The surface that this 66-residue minibinder covers on tumor necrosis factor alpha-induced protein 8-like protein 2, from Atlantic salmon (Salmo salar), is built mostly of helices joined by short loops. It mixes aromatic and aliphatic side chains with hydroxyl groups and acidic residues.

The target sequence is: MESFSSKDMAMKAQKKILSHMASKSMVQMLIDDTSSEILDELYRISKEHSGNRTEAQKVVKDLVKVVVKVGVLFRHNRFSKEELSLAQDFKKKLHQGVMTAISFQEVEFTFDKAVMTELLTDCRDILLKLVEKHLTLKSFGRIRHVFNHYSDPDLLTNLYTPGGPLWPNLTKICNGLNKLVEEGKL

The starting binder sequence is: MSERVRNAKRLGRNVMRKLKRKKKKLKPGSKEYIEIEEAEELLKKYFKQDDSEKIIETIEKNRYLI

The two are predicted to dock like this:
């Protein structure tokens, strides 16, 4: 049985954790169809890499919770002026990481796992600093879990291997990421 | 890897993207198509050699293609 739905997971997260801070329509806005497709492919990548459905579900669940919580903070203007500067830094680094990830797929011989690992690690560190006064130790753990998982050099090498088993998943992720960039959402 | 090589590779990767996209719009075997393929092969070669000077030189000589 290989069904997975990031939309179902997002609805469970909304119900359990964000009931008074996030409406159903807000969660659906934060996890749109394109984002859900990317999350489904990230699940498939994690499942293939770890060989463990439960681990893959947990990583993607953590990612969904992080996306929703950060989105809510942003939409409700919970950040101070200093934190808005960090938020801008995070947005810039994330955009850089997204464009680099797309470029490595488009021009595969240029792939450099150290560059990708560094970009993801930088995103993790900025995000942790951004949310340190707003979220809990459990949420910091979720952020580290997600970024450390997807910055694994072996995972990245397997993902960026043309003709490898994960290449179709990477292609779908990059198509989704490019669509979000074109829409101004990344 | 040195920062100079890293920066040259970042610029070269961006040029490679533009060359590949333009090549898709061209008739195979046309003059510009062939010039793009030659630039791509040189960039790939110098990427493998970590030769920042040759990467930058190749970018500049082929900027007219993009």
């Amino acid at each position: 049985m290989e069904s997975f739905s990031s939309k179902d997971m997002a609805m469970k997260a909304q119900k359990k954790i964000l009931s008074h801070m996030a409406s159903k329509s807000m969660v659906q806005m934060l996890i749109d169809d394109t984002s859900s497709e990317i999350l489904d492919e990230l699940y498939r990548i994690s499942k293939e890499h770890s060989g463990n459905r439960t681990e893959a579900q947990k990583v993607v669940k953590d990612l969904v919770k992080v996306v929703v919580k950060v989105g809510v903070l942003f939409r409700h203007n919970r950040f101070s002026k200093e934190e808005l500067s960090l938020a801008q830094d995070f947005k810039k680094k994330l955009h850089q990481g997204v464009m680099t990830a797309i470029s490595f797929q488009e021009v595969e011989f240029t792939f450099d796992k150290a560059v990708m690992t560094e970009l993801l690690t930088d995103c993790r560190d900025i995000l942790l600093k951004l949310v340190e006064k707003h979220l809990t130790l459990k949420s910091f753990g979720r952020i580290r879990h997600v970024f450390n998982h997807y910055s694994d050099p072996d995972l990245l090498t397997n993902l960026y291997t043309p003709g490898g088993p994960l290449w179709p998943n990477l292609t779908k992720i990059c198509n989704g990421l490019n669509k979000l960039v074109e829409e101004g959402k990344l | 890897m040195s920062e100079r090589v890293r920066n040259a590779k970042r610029l070269g990767r961006n040029v490679m993207r533009k060359l590949k996209r333009k090549k898709k719009k061209l008739k195979p075997g046309s003059k510009e198509y062939i010039e793009i393929e030659e630039a791509e092969e040189l960039l790939k070669k110098y990427f493998k050699q970590d030769d920042s000077e040759k990467i930058i030189e190749t970018i500049e000589k082929n900027r007219y293609l993009i």

All structures and outcomes described here are computed, and none has been confirmed by experiment. Each variant is made from the template, the best design so far, and compared with it.

In the starting template, the binder's first helix lays Arg13, Met16 and Arg17 along the target stretch from Ser103 to Thr110, while Arg6, Arg17, Lys20 and Arg21 form salt bridges with target glutamates. The second helix brings Lys44 and Phe47 against target Phe109.

The combination of M16W, K44V and F47A is predicted to destabilize the complex greatly. All three original side chains rest on target Phe109, with Met16 also reaching target Val107 and Phe47 reaching target Thr110. The variant cannot be placed reliably on the target, so its new contacts are unknown, and the loss cannot be assigned to any one mutation.

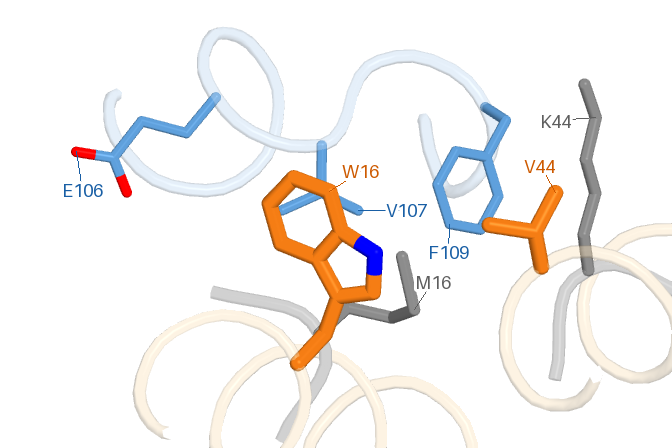
M16W and K44V beside target Glu106, Val107 and Phe109, with old side chains in gray, new ones in orange and target residues in blue. Throughout, dashed lines are the polar contacts of just the one model drawn; the text goes by what most predictions agree on, which may be fewer bonds.

K44F alone is predicted to destabilize the complex. Lysine can lay the hydrocarbon part of its side chain against target Phe109 while keeping its charge in water. An aromatic ring might seem a natural partner for that residue, but no dependable binding arrangement emerges, perhaps because a rigid ring adapts less readily than lysine.

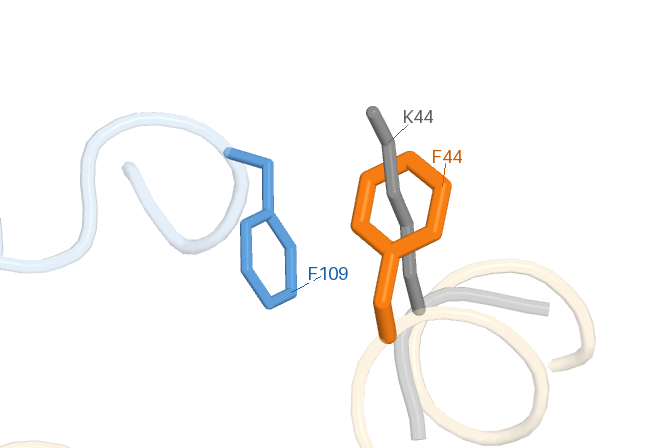
K44F beside target Phe109.

With F47N, the prediction is a strongly destabilized complex. A small polar amide replaces the second-helix ring that covers target Phe109 and Thr110, and the binder's position becomes uncertain. The likely cost is the loss of buried nonpolar surface.

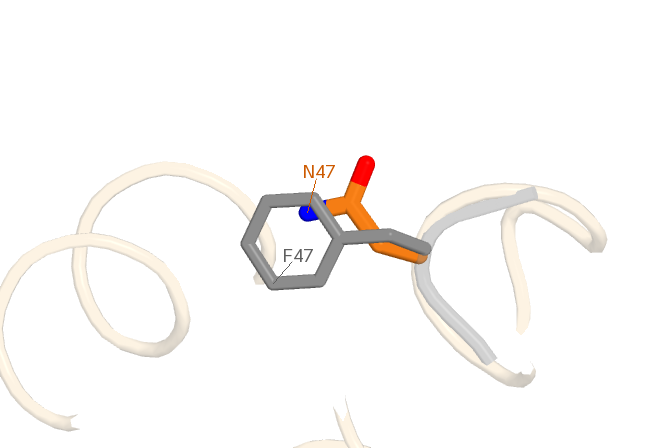
F47N, with the old binder overlaid on the new pose and no target residue near enough to draw.

F47I is also predicted to destabilize the complex strongly, again leaving no trustworthy placement. Isoleucine is nonpolar, so hydrophobicity alone seems insufficient here. The fit against target Phe109 and Thr110 may depend on the reach and flat face of the ring.

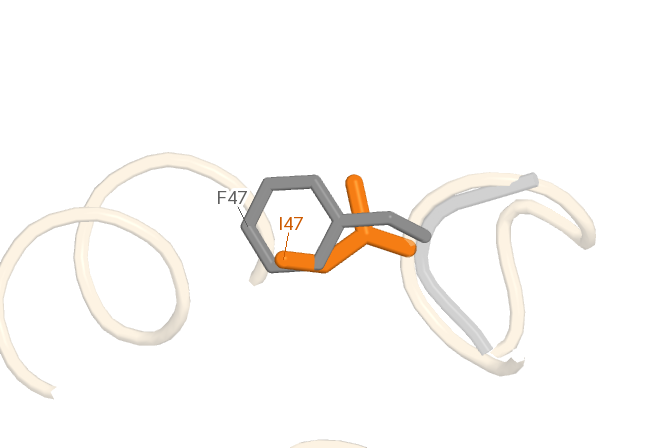
F47I, with the old binder superposed on the new pose and no target residue within drawing range.

M1P, in the loop at the binder's amino terminus, leaves predicted stability essentially unchanged. Met1 only grazes target Asp112, and proline makes no lasting contact, so there appears to be little to lose. The template keeps methionine.

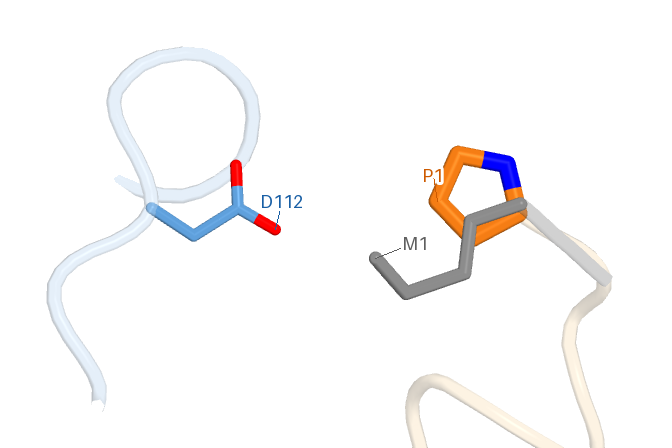
M1P beside target Asp112.

R17N is predicted to have little net effect on the complex. Arg17 lies against target Ser103 and pairs with target Glu106, whereas asparagine only brushes this area. Elsewhere, binder Arg21 loses its salt bridge to Glu106, binder Arg6 switches from target Glu118 to Asp112, and binder Lys9 gains a hydrogen bond to the backbone of target Phe109. These shifts may balance out, and the mutation is not retained.

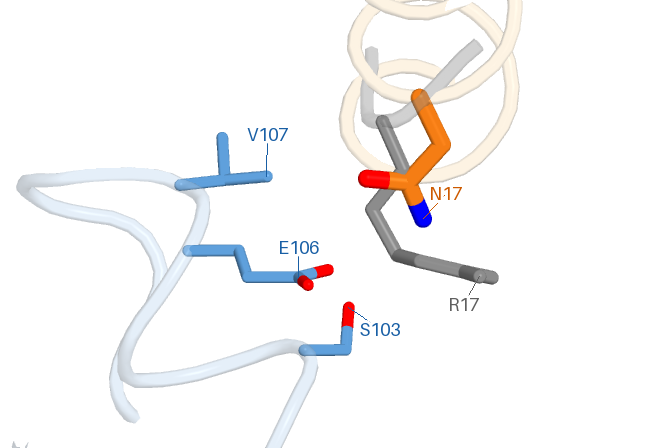
R17N with target Ser103, Glu106 and Val107.

For F47V, a large destabilization is predicted. Valine offers even less surface than isoleucine to target Phe109 and Thr110, and the binder finds no well-defined position. Since polar and branched aliphatic replacements fare alike, the aromatic ring itself probably matters.

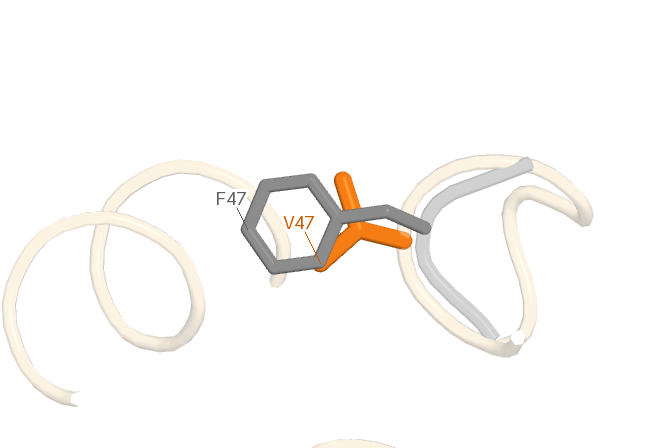
F47V, with the old binder laid over the new pose and no target residue close enough to show.

N14W, in the first helix, is predicted to destabilize the complex severely. Asn14 has no steady contact with the target in the template, and the variant gives no reliable arrangement, so contacts do not explain the result. One possibility is that the bulky indole keeps the helix from settling against the target.

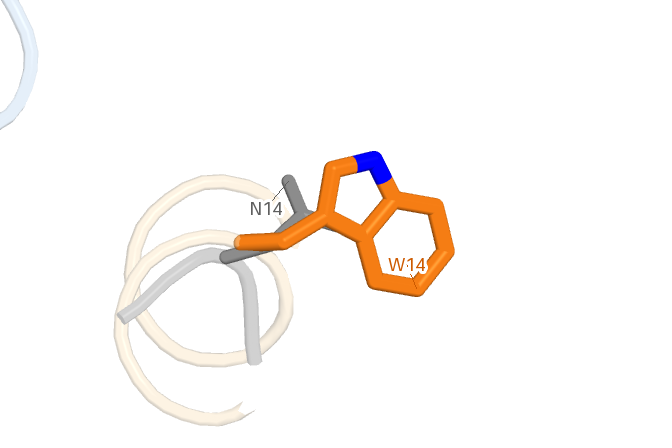
N14W, with no target residue near enough to draw.

The R13N variant is predicted to form a far less stable complex. Arg13 lies across target Ser103, Phe104 and Thr110 without forming a salt bridge, which suggests that its hydrocarbon stem does the useful work. Asparagine has little nonpolar surface to offer in its place, and the binder's placement becomes unreliable.

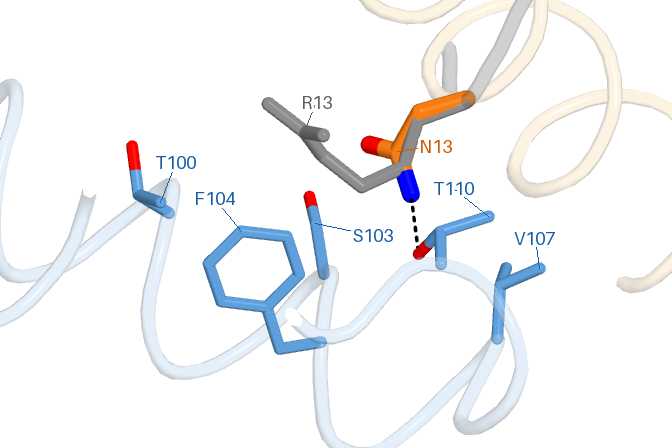
R13N among target Thr100, Ser103, Phe104, Val107 and Thr110.

Together, R6N, M16A and R17S are predicted to stabilize the complex greatly, and this variant becomes the template. All three shorten side chains on the first helix. Asn6 gives up the salt bridge to target Glu118, Ala16 keeps target Val107 but releases Phe109, and Ser17 trades the salt bridge to target Glu106 for a hydrogen bond to Ser103. Binder Leu43 now meets target Phe109, and binder Arg21 gains a hydrogen bond to target Asn178. Smaller side chains may let the helix seat better, although this variant cannot apportion the gain.

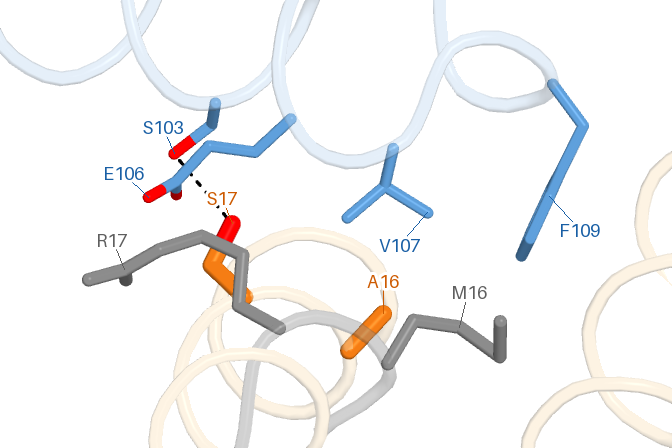
R17S and M16A with target Ser103, Glu106, Val107 and Phe109.

Combining N6R, R13V and S17R makes no appreciable difference to predicted stability, and the template stands. Arg6 recovers its salt bridge to target Glu118, while Arg17 pairs with target Glu106 and hydrogen bonds to Asn178. Val13 covers the same patch as Arg13, along with target Thr100. The richer network brings no net benefit, so favorable and unfavorable effects may be cancelling.

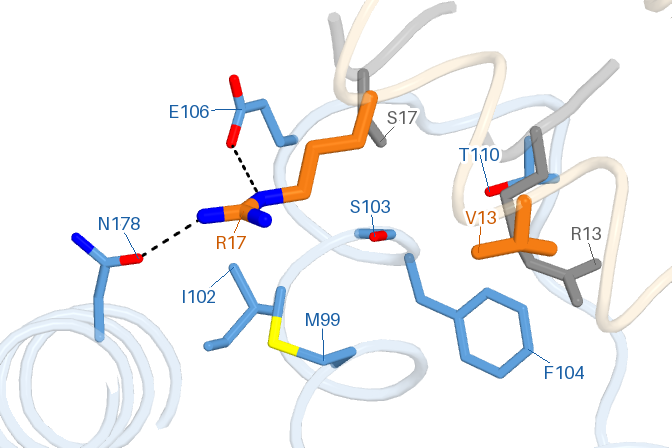
R13V and S17R with target residues including Ser103, Phe104, Glu106, Thr110 and Asn178.

The set K20I, E40W and L43W is predicted to destabilize the complex sharply. Trp40 spreads over target Glu106, Val107 and Phe109, where glutamate only skimmed Phe109, and Trp43 keeps the contact that leucine made with that ring. Ile20 presses on Glu106, while binder residues 13 and 17 lose their hold on target Ser103. The added bulk may lever the first helix away, and nonpolar groups are poor company for a carboxylate, but the separate effects are unresolved.

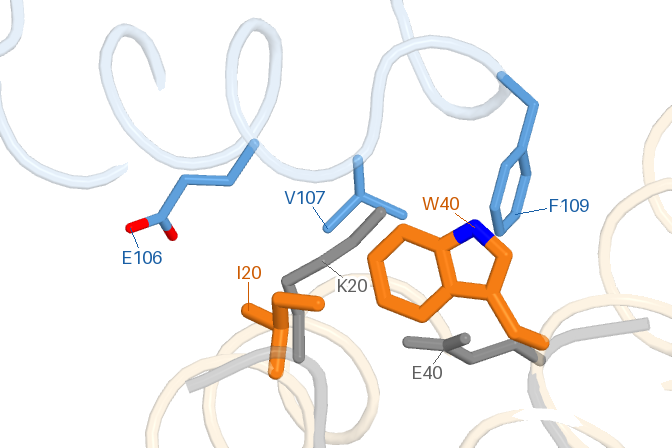
E40W and K20I with target Glu106, Val107 and Phe109.

K44I is predicted to destabilize the complex. Isoleucine touches target Phe109 just as lysine does. Binder Arg21 loses its hydrogen bond to target Asn178, but binder Lys20 gains one to the backbone of target Glu106, so the contacts offer no clear cause. As with K44F, greater hydrophobicity here does not help.

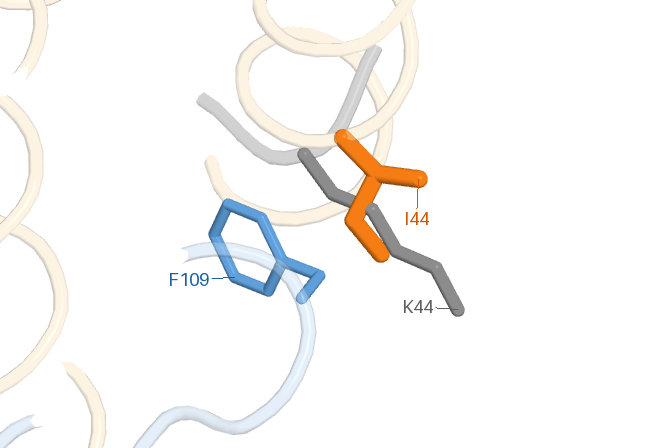
K44I beside target Phe109.

R13V on its own is predicted to stabilize the complex and is carried into the template. Valine preserves the contacts with target Ser103, Phe104 and Thr110. Toward the amino terminus, binder Asn6 now reaches target Val115 and hydrogen bonds to Glu118, and binder Lys9 meets target Asp112. Read beside R13N, this suggests that the site rewards nonpolar surface, which valine supplies without bringing a charge into the interface.

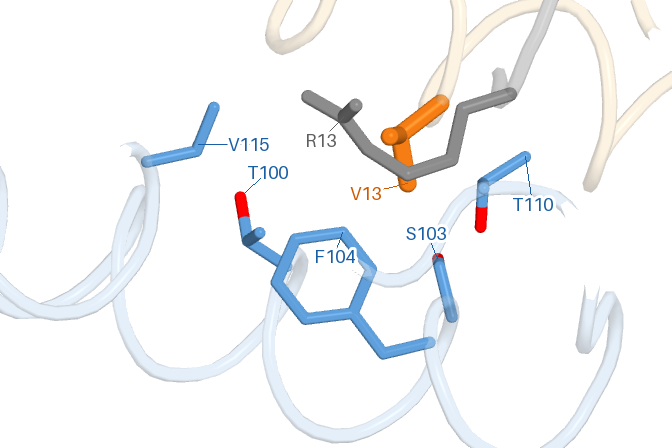
R13V with target Thr100, Ser103, Phe104, Thr110 and Val115.

N6R yields a slight predicted stabilization, returning arginine to this position in the template. The hydrogen bond to target Glu118 becomes a salt bridge, and the longer side chain lies along target Ala114 as well as Val115. The gain may be small because water competes effectively for charged groups at the edge of an interface.

This template differs from the earlier N6R, R13V and S17R variant only at position 17, and it ranks higher. In this setting, serine is therefore favored over arginine despite its more limited contacts.

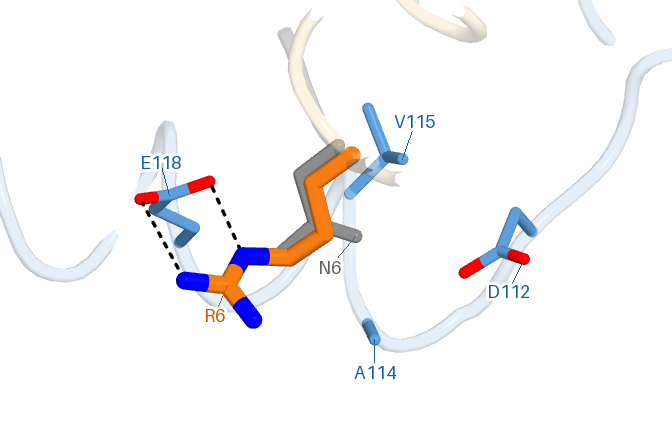
N6R with target Asp112, Ala114, Val115 and Glu118.

Introduced together, R10I, S17M and K44F leave the complex about as stable as before in the prediction, and the template is kept. On the first helix, Ile10 retains the contacts of Arg10 with target Gln96 and Leu119 and adds Val115. Met17 replaces hydrogen bonds to target Ser103 and Glu106 with packing that extends to Val107, and Phe44 stays on target Phe109. A gain at one position could be masking a loss at another.

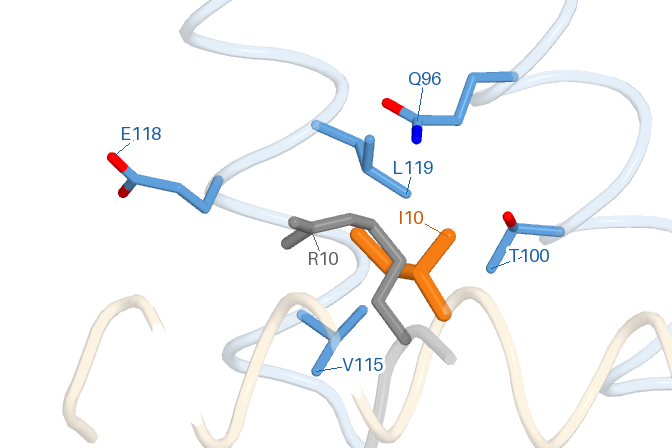
R10I with target Gln96, Thr100, Val115, Glu118 and Leu119.

R10I alone is predicted to stabilize the complex slightly and joins the template. Isoleucine again adds target Val115 to the Gln96 and Leu119 contacts, plausibly matching this partly aliphatic patch better than arginine does. Binder Arg6 loses its packing on target Ala114 and Val115, while binder Asn14 gains hydrogen bonds to target Thr100 and Ser103. The comparison suggests that S17M and K44F, as a pair, offset this small benefit in the preceding variant.

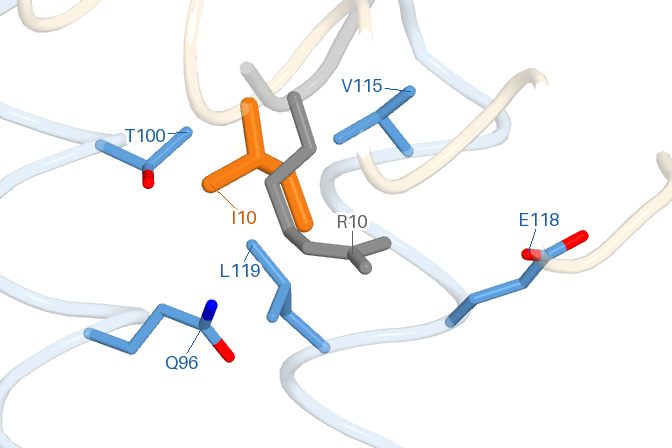
R10I as a single mutation, with target Gln96, Thr100, Val115, Glu118 and Leu119.

The best design of the series thus carries R10I, R13V, M16A and R17S, and is predicted to form a far more stable complex than the starting binder, with a confidently modelled interface. Its sequence is: MSERVRNAKILGVNVASKLKRKKKKLKPGSKEYIEIEEAEELLKKYFKQDDSEKIIETIEKNRYLI

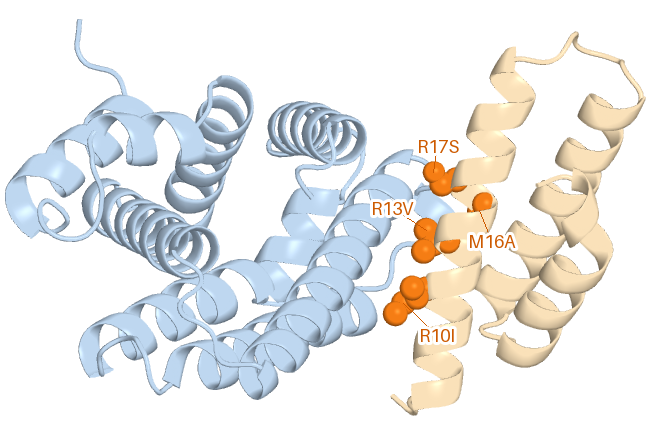
The whole final complex, with the target in pale blue, the binder in pale orange and side chains that differ from the start as orange spheres.

Against this target, the predictions favor a first helix with a compact binding face. Binder position 13 prefers a nonpolar group, valine, against target Ser103, Phe104 and Thr110, and position 10 gains slightly from isoleucine against target Val115 and Leu119. Position 17 suits a small hydrogen-bonding serine near target Ser103 and Glu106. Binder Ala16 on target Val107 fits the same pattern, though its contribution is not isolated. On the second helix, the predictions favor Phe47 over target Phe109 and Thr110, with the flexible Lys44 alongside.

Around this core, binder Arg6, Lys9 and Arg21 complement target Glu118, Asp112 and Glu106, although an extra salt bridge does not guarantee a gain. The predictions disfavor removing the ring at binder position 47, placing a short polar residue at 13 or tryptophan at 14, making 44 hydrophobic, and loading 20, 40 and 43 together with bulky nonpolar side chains.